The starting design was an antibody Fv set against the strands and adjoining loops of a DUF3006 domain-containing protein from Bacillaceae. All structures and binding effects here were computed, not observed in an experiment.

Target sequence: MAIYTVDSVEDGIAHLLLRENESISIHVEAEQLPGIKEGDIIEAKVTGRKVTSFKKLEKQTNNAKAYARELMQKLMKKNQK

Starting Fv, numbered sequentially along each chain: VH: EVKLVESEGGLVQPGSSMKFSCTASGFTFGKKTMAWVRQVPGKGLEWVANIRPDGDRADYLDSLKSRFIISRDNAKNILYLQMSSLKSEDTATYYCAREQLGRGLNYWGQGTTLTVSS VL: DIVMTQSQKFMSTSVGDRVSVTCKASQNIGDNVAWYQQKPGQSPKALIYSASSRYSGVPDRFTGSGSGTDFTLTINNVQSEDLAYFCQQVSRKPYTFGGGTKLEIK

In silico complex, binder last:
């Protein structure tokens, strides 16, 4: 089991980034991850291109969204005249 | 049958702008990611940009993003590439292509040639 | 950006030969490699996705292999035309190509 970010979902394919090392990416059939959306953080067991189990990590997903919002707010303040 | 047909190429001077179009048929255009790839004479292929099915996100080769804009008209099944501030190194054959996430470019147009003379 | 290196720009071969075209990625990309064939004066044609999967209509004399950083396209029974082969990484944008390998048929 490892933790992934759902980076994108397009044309029946989901692109997963390993959170501990985001240079590692995996593409799987989106139907193997029902109900996932881009930006979701999931815990999954992936063998090759096959997802054998997964669960959506709601708390970690919400924390990542909050962190991204804080970074955007900080950048907006830095760019003020 | 999937078909991708690029608009006519041209010869332009440095600093000029040019817009290519690509007319798509044989598939549901609005459900597919589309891309532009170019081939510089005597050199390999270079991925230029892609755009998602609904046009909500486009990604670019970093060196081109300040000068190139990819767009699409899903009502007309047309993909566009707007190129500005053209340089001699932009001389290439430009290909319209259909892209699948994690798999690459499964259908290619016949290509259209841009020449930027010095 | 991920650099894809095809170290042999040209390879001499003969009709009927078995030849291997290699491609090396600058970092681990798993199996996120596509292979393309290009005939002179034509657009590229997709052969292989996911390192080893053939597109529909591609003859089984084309075989893709490798994972991580080292990838090979093996071509059995080489045909009589000058052809170029390109690899592409599709792991992360920008989806960079190798420089290409051109077969020169004797």
């Amino acid at each position: 089991m490892a933790i992934y970010t759902v980076d994108s979902v397009e044309d029946g394919i989901a692109h997963l980034l390993l959170r501990e090392n985001e240079s590692i990416s995996i593409h799987v059939e989106a139907e193997q991850l029902p109900g996932i959306k881009e930006g979701d953080i999931i815990e999954a067991k992936v063998t090759g291109r096959k997802v054998t189990s997964f669960k959506k990590l709601e708390k970690q997903t919400n924390n990542a969204k909050a962190y991204a919002r804080e970074l955007m707010q900080k950048l907006m303040k830095k760019n003020q005249k | 049958e999937v078909k991708l047909v690029e608009s006519e190429g041209g010869l332009v001077q440095p600093g000029s702008s040019m817009k290519f179009s690509c007319t798509a048929s044989g598939f549901t255009f609005g459900k597919k990611t589309m891309a532009w790839v170019r081939q510089v004479p005597g050199k390999g292929l270079e991925w230029v940009a892609n755009i998602r099915p609904d046009g909500d996100r486009a990604d670019y080769l970093d060196s081109l993003k300040s000068r190139f804009i990819i767009s699409r008209d899903n009502a007309k099944n047309i993909l566009y590439l707007q190129m500005s501030s053209l340089k001699s190194e932009d001389t290439a054959t430009y290909y319209c292509a259909r892209e699948q996430l994690g798999r690459g470019l499964n259908y290619w147009g016949q290509g259209t040639t841009l020449t930027v003379s010095s | 950006d991920i650099v894809m290196t095809q170290s042999q720009k040209f390879m001499s071969t003969s009709v009927g030969d078995r030849v291997s075209v290699t491609c090396k990625a600058s970092q681990n990309i798993g199996d996120n490699v596509a292979w393309y064939q290009q005939k002179p004066g034509q657009s590229p044609k997709a052969l292989i996705y996911s390192a080893s999967s053939r597109y529909s209509g591609v003859p089984d004399r084309f075989t893709g292999s490798g994972s991580g950083t080292d990838f090979t396209l093996t071509i059995n029974n080489v045909q009589s035309e000058d052809l170029a082969y390109f690899c592409q990484q599709v792991s992360r944008k920008p989806y960079t190509f190798g420089g290409g390998t051109k077969l020169e048929i004797k």

Heavy-chain L101, in CDR-H3, lay across the target's S8, E10, I13, H15 and H27. Around it, heavy-chain K32, R52 and R103 formed salt bridges with the target's acidic residues. The light chain hydrogen-bonded along the strand carrying the target's S25 and H27, and light-chain D31 paired with the target's R49.

## Light-chain S91L

S91, in CDR-L3, hydrogen-bonded to the target's H15 and S25. The swap to leucine was predicted to improve binding over the starting design, and this variant became the incumbent.

L91 kept the backbone hydrogen bond to H15 and rested against S25, perhaps a useful nonpolar contact. Elsewhere, heavy-chain R57 gained a salt bridge to the target's D7 while heavy-chain R103 lost its own to E29, among other shifts, so the benefit may not have been local.

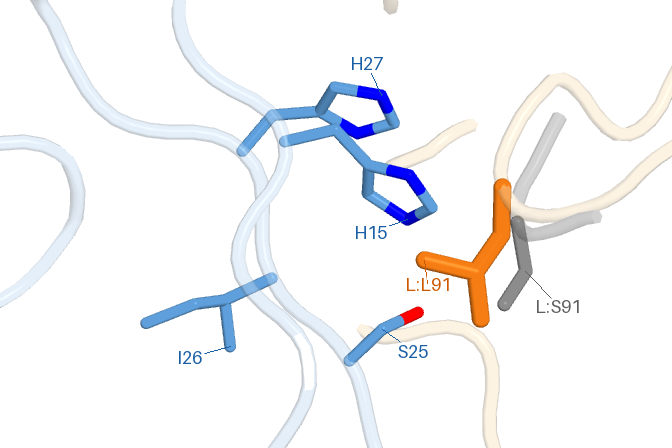
Light-chain S91L beside the target's H15, S25 and H27, with the old side chain gray, the new one orange and target residues blue. Here and below, any dashes link polar atoms that lie close in one sampled model; the description keeps to bonds found in a majority of the models.

## Heavy-chain T33S/P53I

T33, in CDR-H1, hydrogen-bonded to the target's E10, while P53, in CDR-H2, had no lasting contact. Predicted affinity rose, and both swaps were carried forward.

S33 kept a hydroxyl and the bond to E10, I53 stayed off the target, and heavy-chain R57 picked up a salt bridge to the target's E38. Removing proline may have let CDR-H2 settle differently, but neither swap was tested alone.

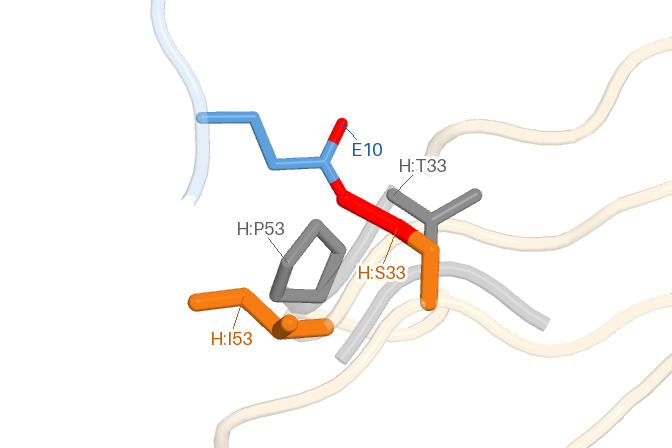
Heavy-chain T33S/P53I with the target's E10.

## Heavy-chain K32Y

K32, in CDR-H1, formed a salt bridge with the target's D11. In the model, the tyrosine variant seemed to bind far less strongly than the incumbent.

No reliable bound arrangement emerged. Tyrosine has no positive charge to offer aspartate, which suggests that this ion pair mattered.

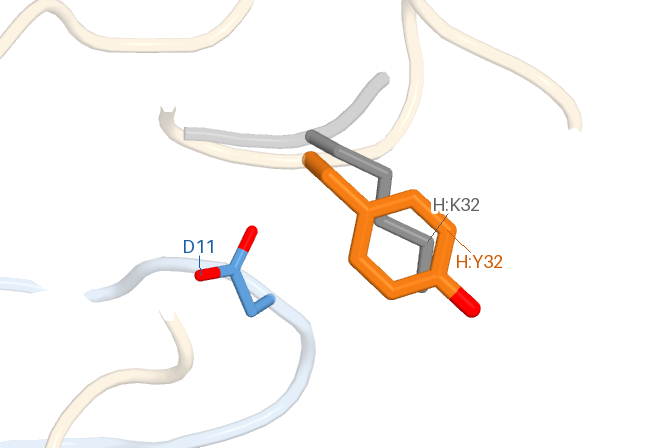
Heavy-chain K32Y with the target's D11.

## Light-chain L91Y

L91 lay against the target's S25, its backbone bonded to H15. With tyrosine there, predicted binding was greatly diminished.

The complex could not be modelled with confidence. A site that took serine and leucine may have lacked room for a rigid aromatic ring.

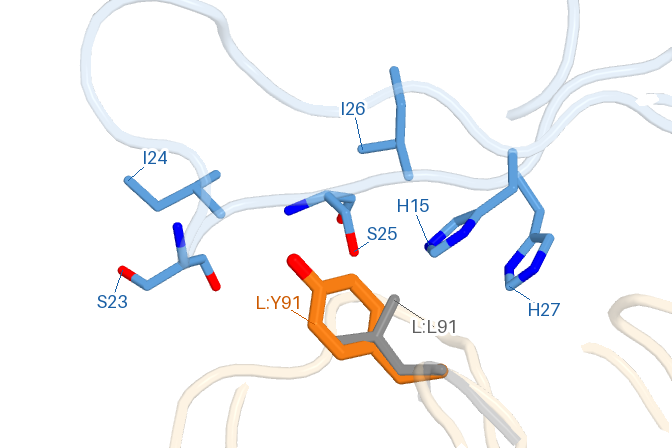
Light-chain L91Y, overlaid on the earlier design's pose, with the target's H15 and S23 through H27.

## Heavy-chain R57Y

R57, in CDR-H2, paired with the target's E38. The computed effect of tyrosine was to reduce binding, so arginine stayed.

Y57 found no regular partner, and light-chain R92 lost its contact with the target's S23. The missing salt bridge was the likeliest cost.

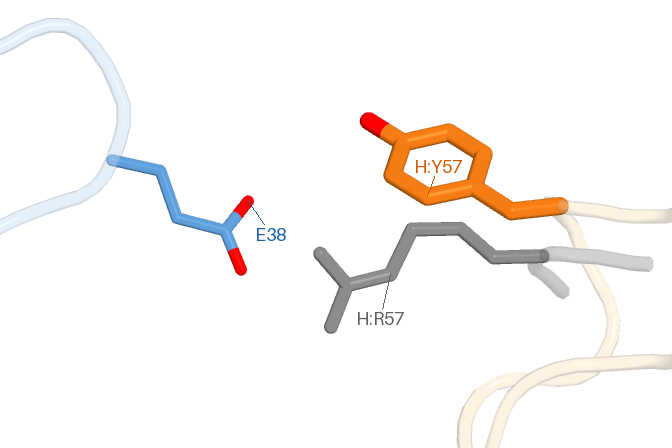
Heavy-chain R57Y with the target's E38.

## Light-chain S50N

S50, in CDR-L2, hydrogen-bonded to the target's R49. Predicted affinity improved with asparagine, making this variant the incumbent.

N50 kept the hydrogen bond and also leaned against R49. The larger amide probably supplied extra contact surface while still suiting arginine's hydrogen-bond donors.

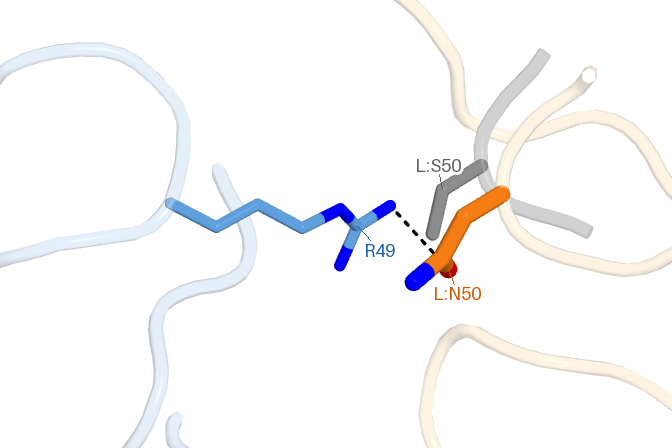
Light-chain S50N with the target's R49.

## Heavy-chain N106L

N106, in CDR-H3, had no consistent contact with the target. The leucine variant was predicted to bind about as strongly as the incumbent and was not kept.

L106 also stayed clear of the target, so its hydrophobic surface apparently had nothing there to bury against.

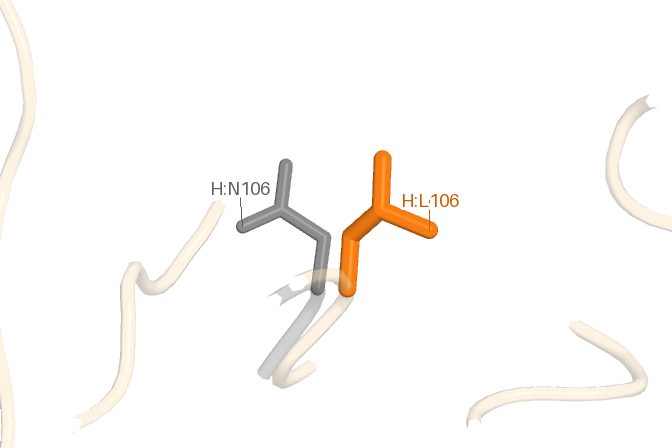
Heavy-chain N106L, with no target residue near enough to draw.

## Heavy-chain G55K

G55, in CDR-H2, likewise sat away from the target. Modelled binding was essentially unaffected by lysine, and the incumbent stood.

K55 reached no partner, although heavy-chain L101 picked up contact with the target's H15. Positive charge seemed of little use without an acid in reach.

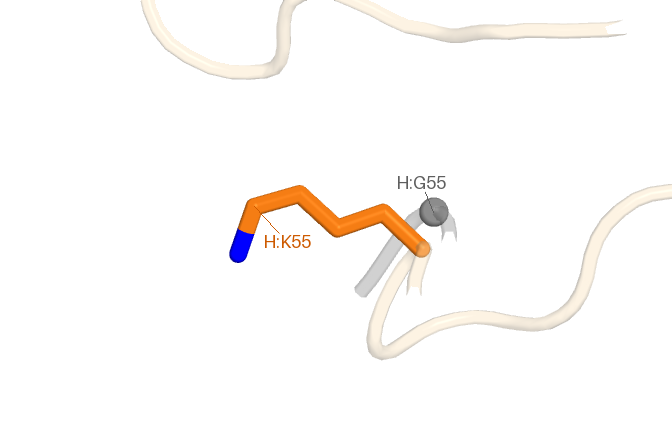
Heavy-chain G55K, with no target residue near enough to draw.

## Heavy-chain G55K/Q100E

This variant combined the swap at the noncontacting G55 with one at Q100, which rested on the target's I13 from CDR-H3. The pair did essentially nothing to predicted binding, and neither was retained.

K55 again touched nothing, while E100 lay against the target's similarly charged D11. Heavy-chain L101 gained contacts with the target's V9 and D11, and heavy-chain R103 left I13. Since G55K alone was neutral, Q100E appeared neutral too, perhaps because new contacts offset the repulsion.

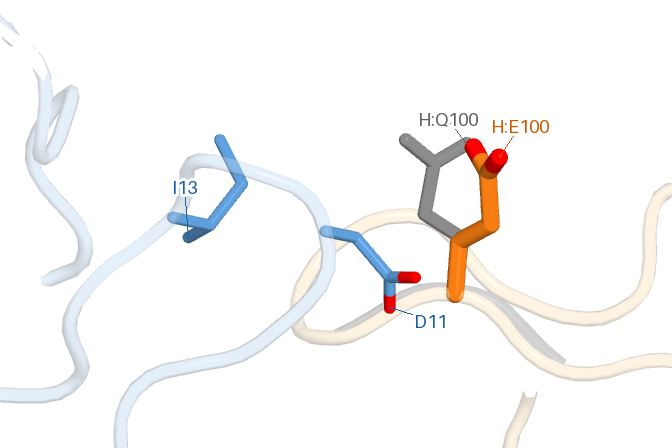
Heavy-chain Q100E with the target's D11 and I13.

## Light-chain G30V/L91S

G30, in CDR-L1, had no stable contact, while L91, here returned to serine, met the target's H15 and S25. Predicted affinity improved over the incumbent, and both swaps were adopted.

V30 grazed the target's I24 and S25, and S91 bonded to S25 through its backbone. Light-chain N28 settled on I24, light-chain N32 regained a bond to the S25 backbone, and light-chain R92 lost one to the target's S23. CDR-L1 may have seated better along the strand, though the credit could not be divided between the swaps.

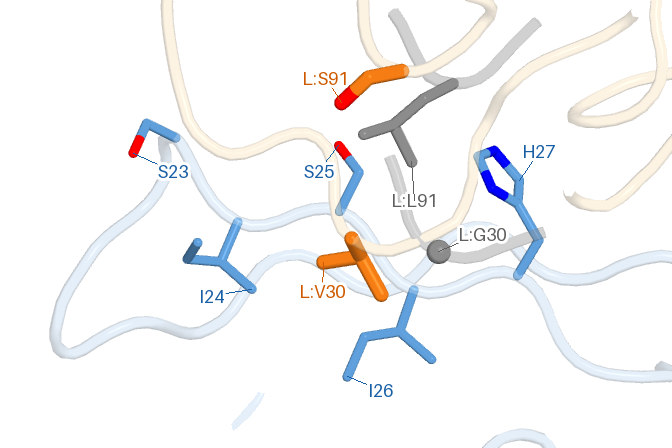
Light-chain G30V/L91S with the target's S23 through H27.

## Light-chain N32R

N32, in CDR-L1, hydrogen-bonded to the target's H27 and the backbone of S25. The arginine variant was expected to bind much more weakly than the incumbent.

It yielded no trustworthy complex. Arginine was probably too long to reproduce the short amide's bonds, and may have brought positive charge near the target's R49.

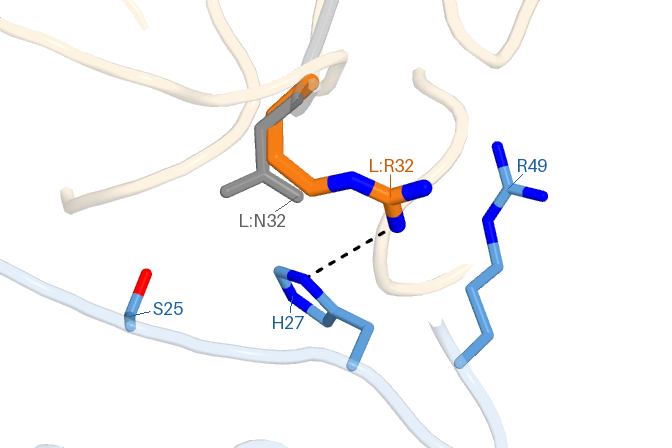
Light-chain N32R with the target's S25, H27 and R49.

## Heavy-chain G102S

G102, in CDR-H3, only brushed the target's H27. Serine sharply diminished predicted binding.

The model could not place the variant with confidence, and so faint a contact does not explain why. The loop may have needed glycine's backbone freedom, or had no space for a side chain.

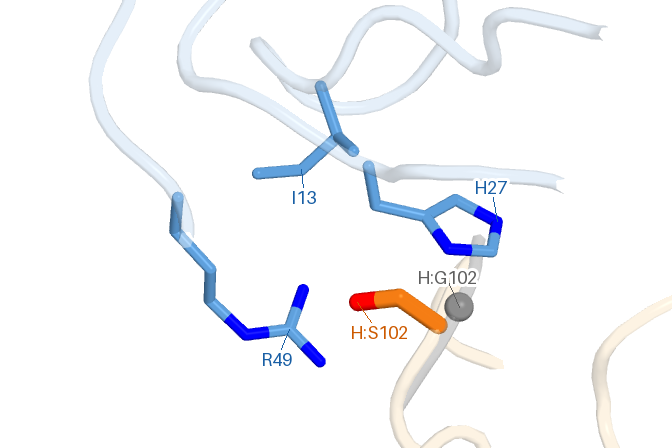
Heavy-chain G102S with the target's I13, H27 and R49.

## Heavy-chain R52Y with light-chain D31L

Heavy-chain R52, in CDR-H2, formed salt bridges with the target's E10 and E38 and bonded to its V9 backbone. Light-chain D31, in CDR-L1, paired with the target's R49. Together, the swaps were predicted to reduce binding drastically.

No dependable binding mode remained. Each swap removed a complementary charge, and either or both could have been responsible.

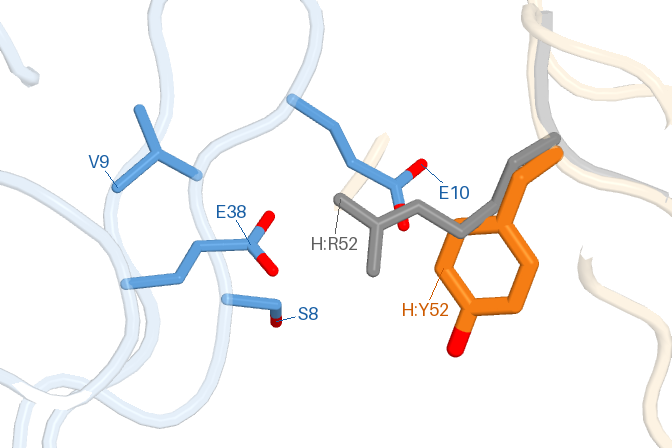
Heavy-chain R52Y, overlaid on the earlier design's pose, with the target's S8, V9, E10 and E38.

## Light-chain S91D/R92S

In CDR-L3, the backbone of S91 bonded to the target's S25, and R92 skimmed its S23. Computed affinity fell far below the incumbent's.

The variant had no convincing fit. Aspartate may have been costly to bury against the strand, though the loss of arginine could also have mattered.

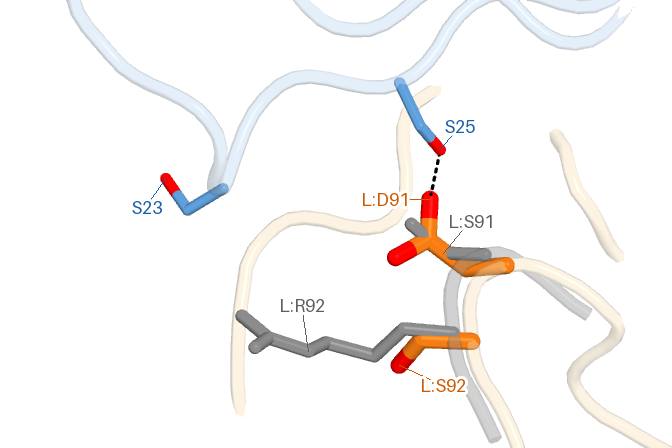
Light-chain S91D/R92S with the target's S23 and S25.

## Heavy-chain L101N with light-chain N28T

Heavy-chain L101 covered the target's S8, E10, I13, H15 and H27, while light-chain N28, in CDR-L1, rested on its I24. This variant was predicted to bind far less strongly than the incumbent.

T28 still touched I24. N101 hydrogen-bonded to the target's S8, D11 and the backbone of E10 and I13, but no longer covered the histidines. The new polar bonds probably failed to replace leucine's nonpolar packing, although N28T could not be ruled out.

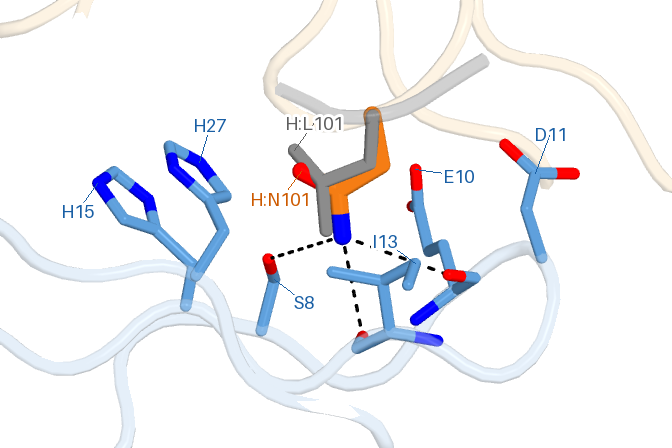
Heavy-chain L101N with the target's S8, E10, D11, I13, H15 and H27.

## Light-chain V30A

V30 lightly touched the target's I24 and S25. Trimming it to alanine diminished modelled binding, so valine stayed.

A30 grazed only S25, and new contact between light-chain R92 and the target's S23 did not compensate. Valine's reach toward the hydrophobic I24 apparently counted.

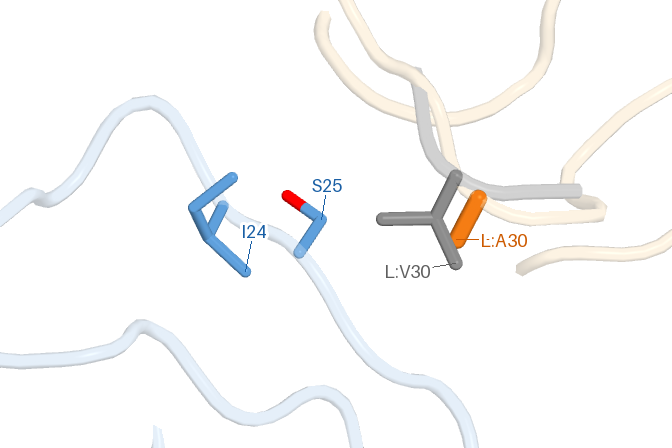
Light-chain V30A with the target's I24 and S25.

## Heavy-chain L101I with light-chain S91D

Heavy-chain L101 spanned the patch around the target's I13, and light-chain S91 bonded to its S25. The predicted effect of swapping both was a steep drop in binding.

No credible complex formed in the model. Isoleucine branches closer to the backbone than leucine and may have fitted poorly, but S91D had already appeared in another failing pair, so L101I could not be singled out.

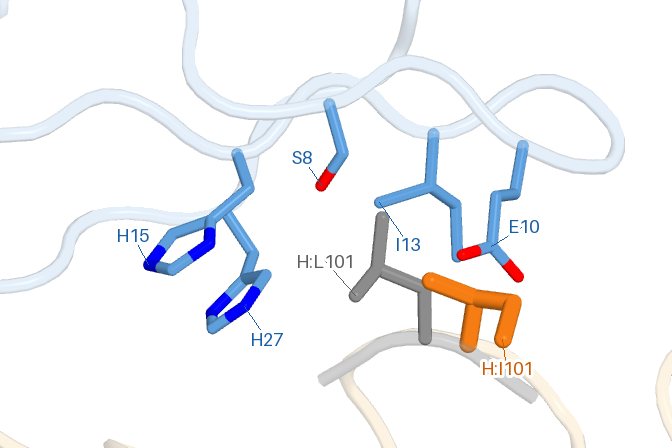
Heavy-chain L101I, overlaid on the earlier design's pose, with the target's S8, E10, I13, H15 and H27.

## Heavy-chain G102R with light-chain R92N

Heavy-chain G102 made glancing contact with the target's H27, as light-chain R92 did with its S23. Predicted affinity declined severely from the incumbent's.

The variant's placement was unresolved. Since even serine had been poorly tolerated at heavy-chain 102, bulky arginine was the likelier cause, leaving the effect of R92N unknown.

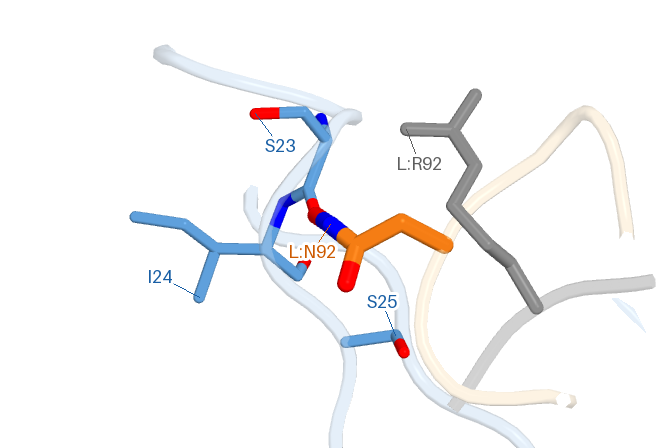
Light-chain R92N with the target's S23, I24 and S25.

## What the target wants

The best design carried heavy-chain T33S/P53I and light-chain G30V/S50N, with light-chain 91 back at serine. It had a confidently modelled interface and was predicted to bind far better than the start.

Final Fv: VH: EVKLVESEGGLVQPGSSMKFSCTASGFTFGKKSMAWVRQVPGKGLEWVANIRIDGDRADYLDSLKSRFIISRDNAKNILYLQMSSLKSEDTATYYCAREQLGRGLNYWGQGTTLTVSS VL: DIVMTQSQKFMSTSVGDRVSVTCKASQNIVDNVAWYQQKPGQSPKALIYNASSRYSGVPDRFTGSGSGTDFTLTINNVQSEDLAYFCQQVSRKPYTFGGGTKLEIK

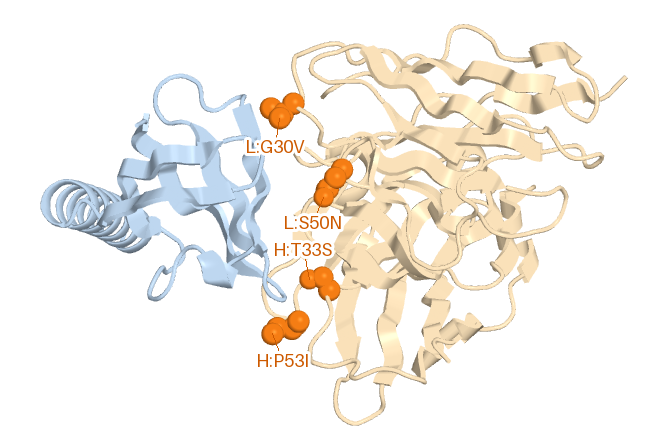
The final complex, with the target pale blue, the binder pale orange and side chains that differ from the start as orange spheres.

On the heavy chain, the predictions favor leucine at 101 over the target's I13, H15 and H27, with glycine beside it at 102. They favor positive side chains at 32, 52 and 57 facing the target's D11, E10 and E38, and a small hydroxyl at 33 for E10.

On the light chain, they favor asparagine at 32 along the target's S25 and H27, valine at 30 near I24, and serine or leucine at 91. The target's R49 was best met by light-chain D31 and N50. The evidence for heavy-chain S33, R52 and L101 and light-chain D31 came only from contacts and paired swaps.

The predictions argue against trading salt bridges for tyrosine, adding a side chain at heavy-chain 102, or putting arginine at light-chain 32 or tyrosine, and possibly aspartate, at light-chain 91. Swaps at heavy-chain 55 and 106, out of the target's reach, brought no predicted benefit.